The target was a bacterial peptidyl-tRNA hydrolase.

Target sequence: MSKLITITRQDLPIGYQIAQCCHSVADFAYYQPELFKYWRENSNYKICLSVKDEQSLIKLHKKLIDKGAQVVAFIEPDLQNQMTAITFYGTPEYQKVTSYLPLAGKQLNHNIL

Starting nanobody, numbered sequentially along the chain: QVQLQESGGGLVQAGGSLRLSCAGSGRLSDLAQLAWFRQAPGKEREFVSSIFVLVDLLVYRDSVKGRFTIARDNAANAVYLQMNSLKPEDTAVYYCAARDLDKKYDYWGQGTQVTVSS

Structure prediction before any mutation:
Amino acid sequence: MSKLITITRQDLPIGYQIAQCCHSVADFAYYQPELFKYWRENSNYKICLSVKDEQSLIKLHKKLIDKGAQVVAFIEPDLQNQMTAITFYGTPEYQKVTSYLPLAGKQLNHNIL
Amino acid sequence: QVQLQESGGGLVQAGGSLRLSCAGSGRLSDLAQLAWFRQAPGKEREFVSSIFVLVDLLVYRDSVKGRFTIARDNAANAVYLQMNSLKPEDTAVYYCAARDLDKKYDYWGQGTQVTVSS
């Protein structure tokens, strides 16, 4: 079952994680409107996952694009234009890359400054 | 330590083009993000464009999207900003900047003046 998958960062406060996921989904809808419509009309399954930090997010982004996924990233101006979330249409193939990740809303004991 | 040096600024008529270059003393391909910022007199410095090195993700300020193109050349150890369809409001000092992962922009050039006349 295909899902719309969003990945954010555990080194962000939880409220910030929620906002970044929303921004990333909005950007996906804007830049990938055909895929967004297809997803919405067929599966409509959504999952928000998380990785430790920006380095982990960028590496995951590269792994997904190298496999052919159309990944849309949100770049946060208020965090020095860092990448804070990515969204992609998660076919079963792409889900193998992300299935081990924890859900979003997990926060590290130590936030990045 | 990375040192950055901009070049290519100058005076140009509205509608014209300029290409800015930024050379690095250290390997730019080892950095996380390479960027251009600009600052007009009396205004705060603002983001113009960047590239995430690992994924080649290009980011543009909305007001320059479609007119400016950022690119990098690993062989020349440089990053470029192609500026087309220039407008008087693009007049500013343009800065090359770079950051490593999980850090702010710690590396800055001295800036190059771009002046767009009516």

All structures and binding outcomes described here were computed, not measured.

## Mutant 1: F52→Y

The CDR2 mutation F52→Y was predicted to weaken binding greatly and was not kept. Binder F52 had rested against target I58, I75, Q82 and M83, a largely nonpolar patch. The mutant could not be placed reliably, perhaps because the patch had no room or partner for the added hydroxyl.

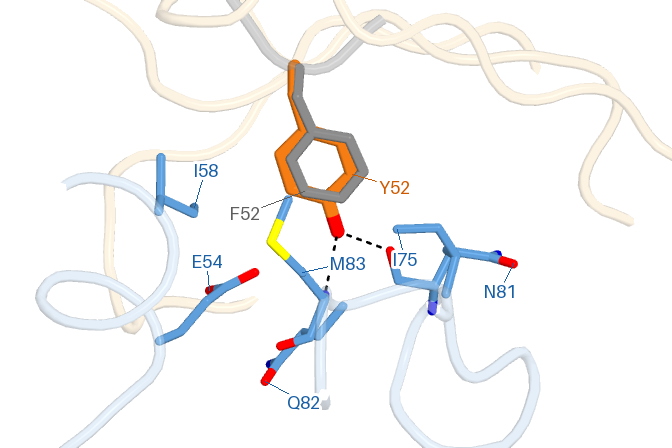
F52→Y near target I58, I75, Q82 and M83, with the old side chain in gray, the new one in orange and target residues in blue. Only one of the repeated predictions is pictured each time, with dashes for its possible hydrogen bonds; the discussion ignores those that don't recur across predictions.

## Mutant 2: V55→Y/R99→K

The binder with V55→Y/R99→K fell far below the running best in predicted affinity and was dropped. In CDR2, V55 had contacted target H61, K62 and I65; in CDR3, R99 had formed a salt bridge with target E54 and touched Q82. No dependable complex emerged. Tyrosine's bulk or lysine's shorter reach could have been responsible.

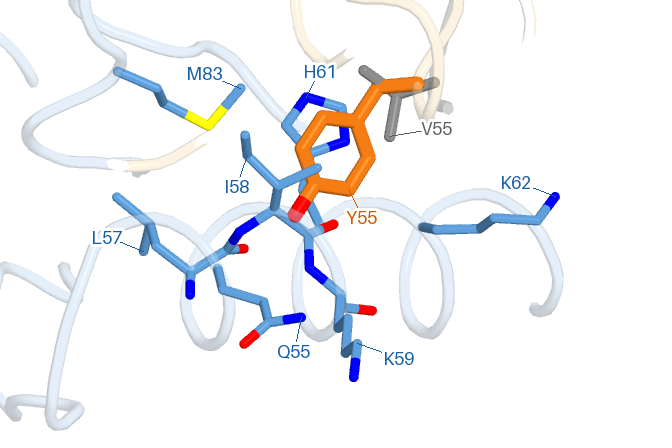
V55→Y laid onto the earlier design's pose, near target I58, H61 and K62.

## Mutant 3: F52→G

With F52→G, the modelled complex became much weaker, so phenylalanine stayed. Glycine removed the ring that had spanned target I58, I75, Q82 and M83, and the binder's position became uncertain. The loss of nonpolar packing was a likely cause, possibly compounded by a looser loop.

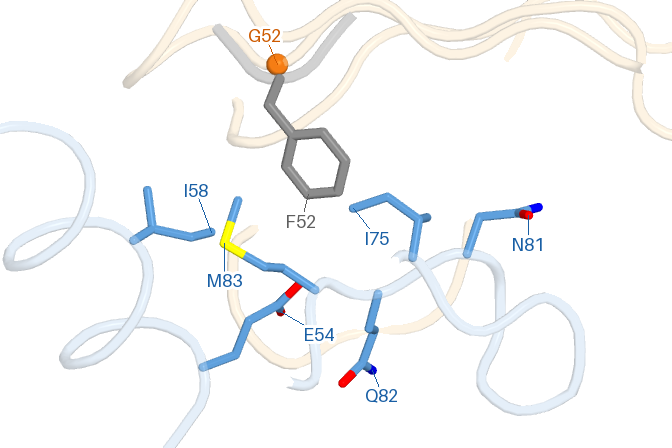
F52→G laid onto the earlier design's pose, near target I58, I75, Q82 and M83.

## Mutant 4: R99→L

Making R99→L left the running best as by far the stronger predicted binder, and the mutation was discarded. Leucine could not replace the binder's salt bridge to target E54, and no convincing binding mode was found. This suggested that the site needed arginine's charge and reach.

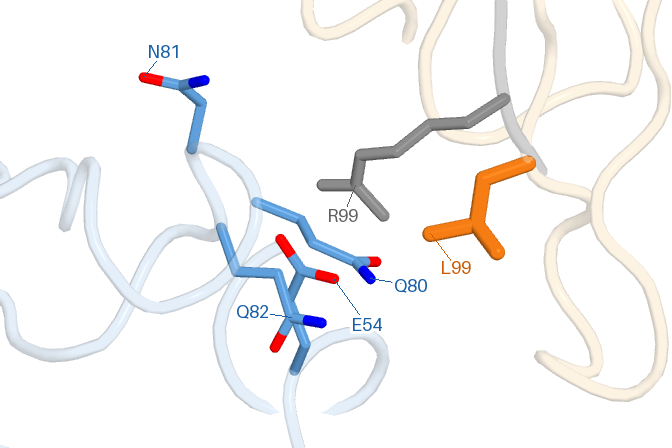
R99→L near target E54, Q80, N81 and Q82.

## Mutant 5: A32→L

The A32→L form was predicted to grip the target more tightly and became the running best. In CDR1, alanine had made no lasting contact, whereas leucine reached target I58, plausibly extending the hydrophobic interface. Binder D102 also ceased to sit near target D11 and E54, which may have eased repulsion, while binder R99 lost its contact with Q82.

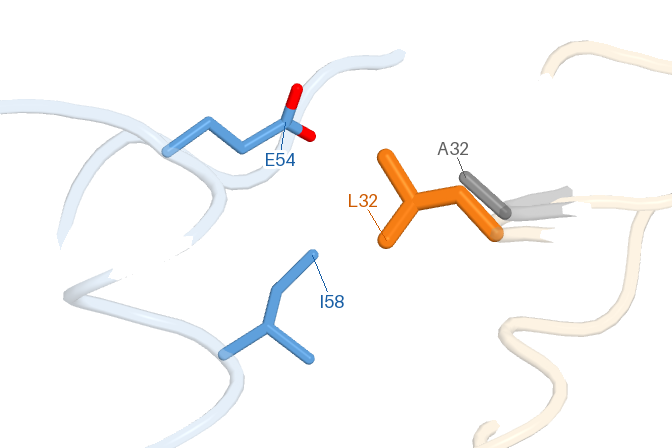
A32→L near target E54 and I58.

## Mutant 6: L58→P

With L58→P, predicted affinity was about level with the running best, which was retained. Neither residue at this CDR2 position engaged the target consistently. The neighboring binder L57 lost its contact with target I75, at no evident cost.

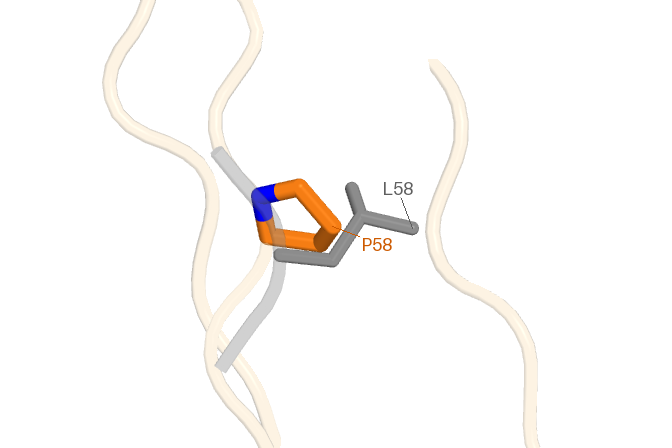
L58→P, with no target residue close enough to be drawn.

## Mutant 7: V55→I

The CDR2 mutation V55→I weakened predicted binding and was set aside. Isoleucine kept target H61 and K62 but exchanged I65 for I58, and binder L57 lost I75. Binder K103 gained a salt bridge to target D11 and a contact with Q82, but also approached the like-charged R9. One extra carbon may have been enough to disturb the loop's fit.

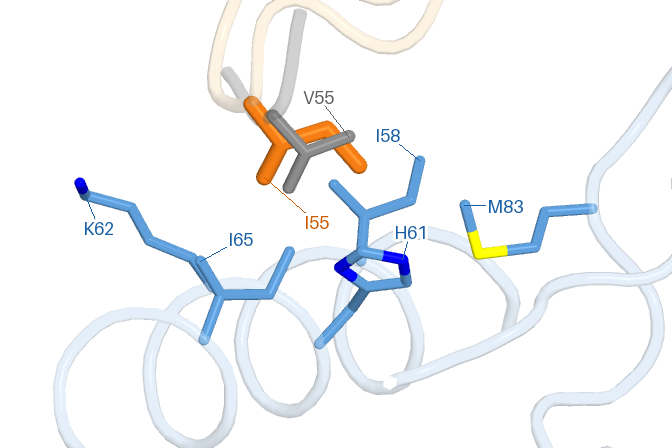
V55→I near target I58, H61, K62 and I65.

## Mutant 8: F52→T

The binder with F52→T underperformed the running best in the prediction and was not adopted. Threonine still reached target I58 but lost I75, Q82 and M83, apparently being too small to cover the patch. Binder K103 moved against target Q82, though also near the positive R9.

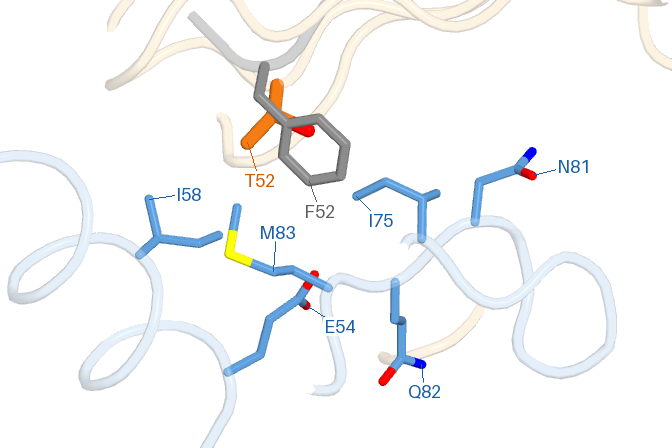
F52→T near target I58, I75, Q82 and M83.

## Mutant 9: D100→S/K104→E

Owing to D100→S/K104→E in CDR3, the computed complex weakened sharply, and the pair was rejected. Binder D100 had had no persistent target contact, while K104 had leaned on target Q80. The mutant had no reliable placement, and the old contacts did little to explain so large a loss.

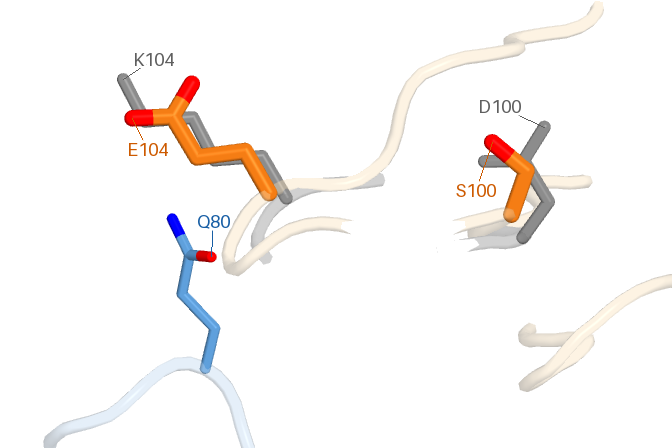
D100→S/K104→E, with target Q80 drawn.

## Mutant 10: V55→W

Introducing V55→W left the running best far ahead in predicted binding, so valine was retained. The binder no longer settled into a credible position. As with isoleucine and tyrosine, the larger side chain probably fitted poorly against the helical face formed by target H61, K62 and I65.

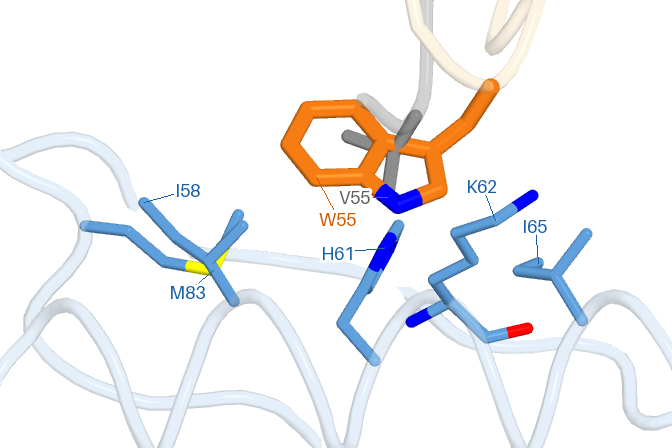
V55→W near target I58, H61, K62 and I65.

## Mutant 11: K103→D/K104→E

The K103→D/K104→E form was expected to hold the target less tightly and was not carried forward. Binder K103 had made no stable contact, and aspartate only grazed target Q80 and Q82. At 104, glutamate lost lysine's contact with Q80. The double charge reversal may also have been unfavorable near target D11.

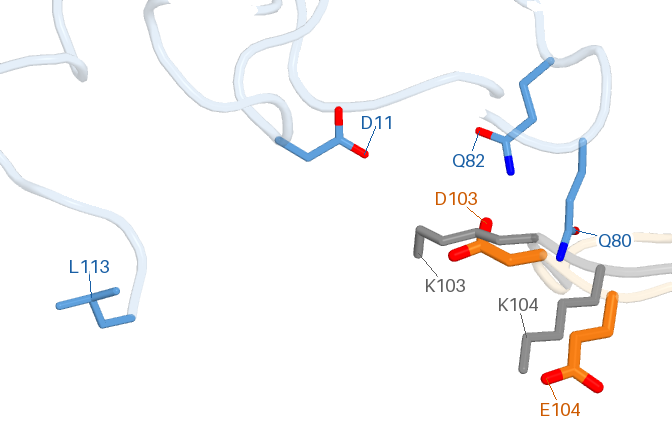
K103→D/K104→E near target D11, Q80 and Q82.

## Mutant 12: L101→G/D102→S

For L101→G/D102→S, predicted affinity rose, and this mutant became the running best. In CDR3, L101 had lain against target Q55, which glycine only brushed, and neither residue at 102 held a regular contact. The contacts therefore did not explain the gain. A more flexible loop or less negative charge near an acidic target surface might have helped.

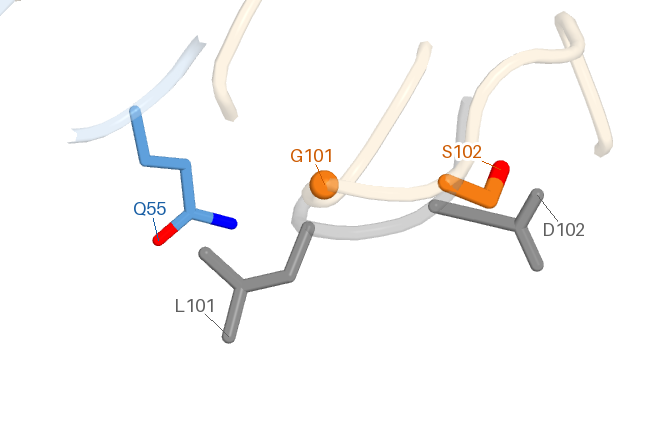
L101→G/D102→S, with target Q55 drawn.

## Mutant 13: F52→E/L54→F

The CDR2 pair F52→E/L54→F was predicted to weaken binding severely and was dropped. Binder F52 had covered the patch around target I75 and M83, and L54 had contacted target I58, K59 and K62. The resulting complex was poorly defined. A charge in the nonpolar patch was a plausible cause, although the effect of the bulkier F54 could not be separated.

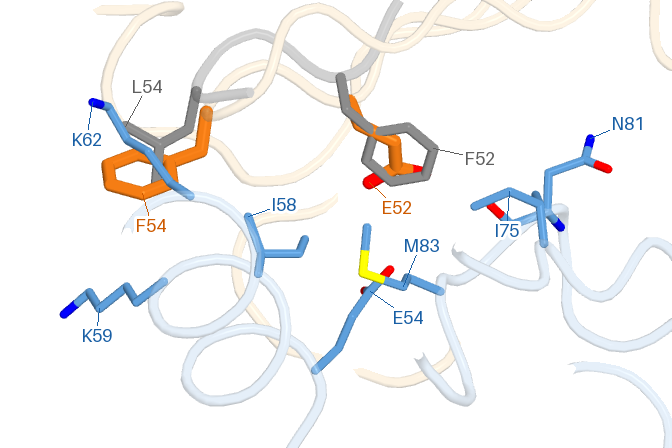
F52→E/L54→F near target I58, K59, K62, I75 and M83.

## Mutant 14: L54→N/K104→A

The binder with L54→N/K104→A trailed the running best by a wide margin in predicted affinity and was discarded. No trustworthy arrangement was obtained. Binder K104 had no regular contact in this running best, so the likelier cause was polar asparagine replacing a leucine that had met target I58, K59 and K62, though neither mutation was tried alone.

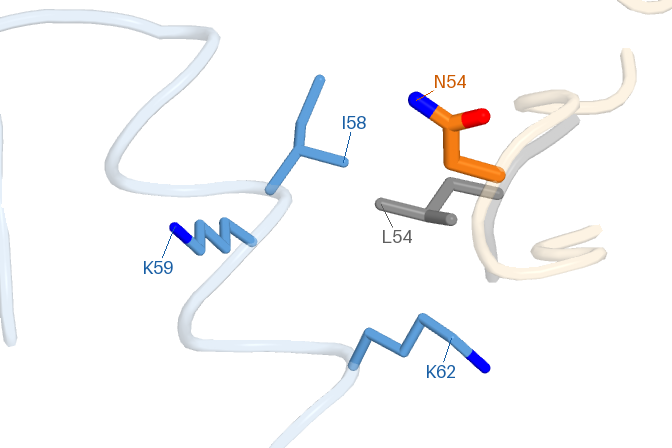
L54→N near target I58, K59 and K62.

## Mutant 15: D106→N

With D106→N, the modelled complex stayed about as strong as before, and the running best was unchanged. Neither side chain at this CDR3 position maintained contact with the target, consistent with its charge mattering little.

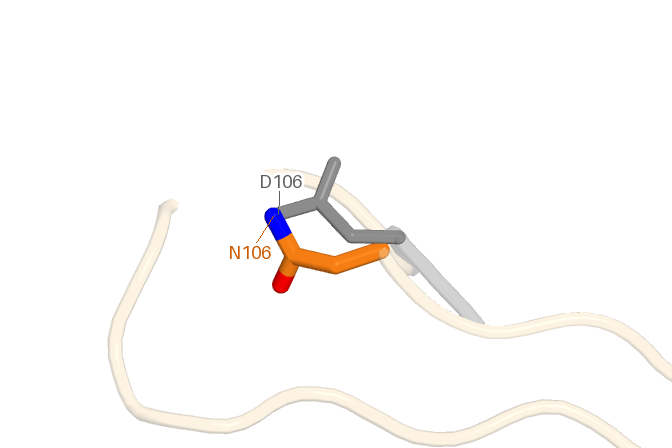
D106→N, with no target residue close enough to be drawn.

## Mutant 16: Q33→V/K104→E

Once Q33→V/K104→E was introduced, the mutant far surpassed the running best in predicted binding and replaced it. In CDR1, valine gave up glutamine's hydrogen bond to the backbone of target N81 and made no lasting contact. Binder E104 only skimmed target Q80, and binder K103 lost a backbone hydrogen bond to Q82. These contacts did not account for the gain. K104→E had also appeared in two mutants that fared worse, but with different partners, so neither mutation could be credited alone.

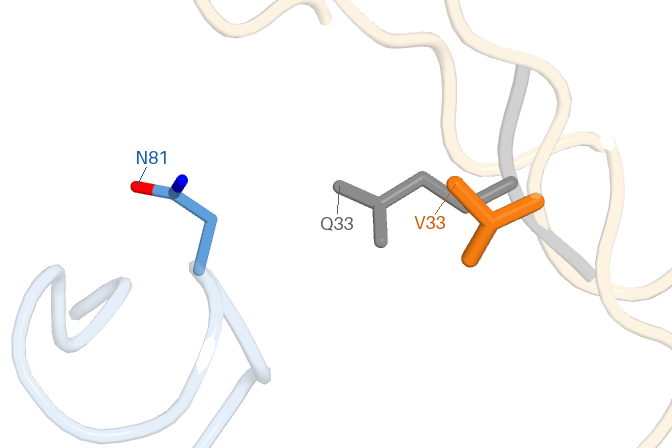
Q33→V near target N81.

## Final design

Mutant 16 was the best overall. It carried A32→L/Q33→V/L101→G/D102→S/K104→E, had a confidently modelled interface and was predicted to bind far better than the starting nanobody.

Final sequence: QVQLQESGGGLVQAGGSLRLSCAGSGRLSDLLVLAWFRQAPGKEREFVSSIFVLVDLLVYRDSVKGRFTIARDNAANAVYLQMNSLKPEDTAVYYCAARDGSKEYDYWGQGTQVTVSS

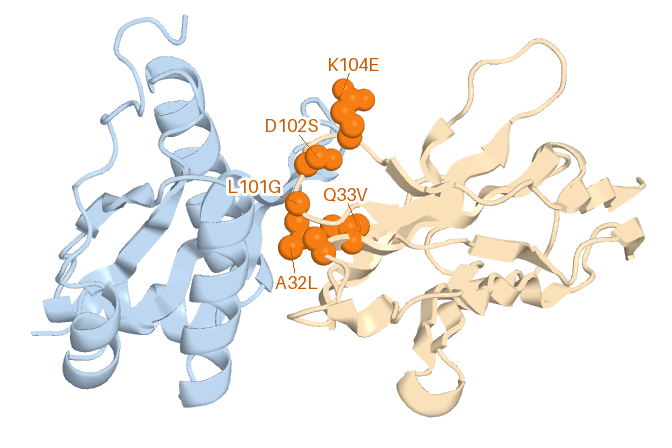
The whole final complex, with the target in pale blue, the binder in pale orange and side chains that differ from the start as orange spheres.

## What the predictions favored

The predictions favored a closely fitted hydrophobic surface over target I58, I75 and M83 and the adjoining helix. Binder position 52 called for phenylalanine, as smaller and more polar replacements all fared worse. Position 55 suited a compact valine against target H61, K62 and I65. Leucine was preferred at 54, although its alternatives were tried only in pairs, and leucine at 32 added a contact with target I58. Binder L57 and V59 on target I75, and framework F47 on N81, completed this surface but were never varied.

Among polar contacts, the predictions favored keeping binder R99 paired with target E54, whereas the hydrogen bond from binder position 33 to N81 was dispensable. Binder K103 rested on target Q82 in the final design despite the nearby R9. Glycine and serine at 101 and 102 were favored as a pair, as were V33 and E104, for reasons the contacts left unclear.

The changes to avoid were shrinking F52 or making it polar, enlarging V55, replacing R99 with a nonpolar residue and, less certainly, making 54 polar or both 103 and 104 acidic.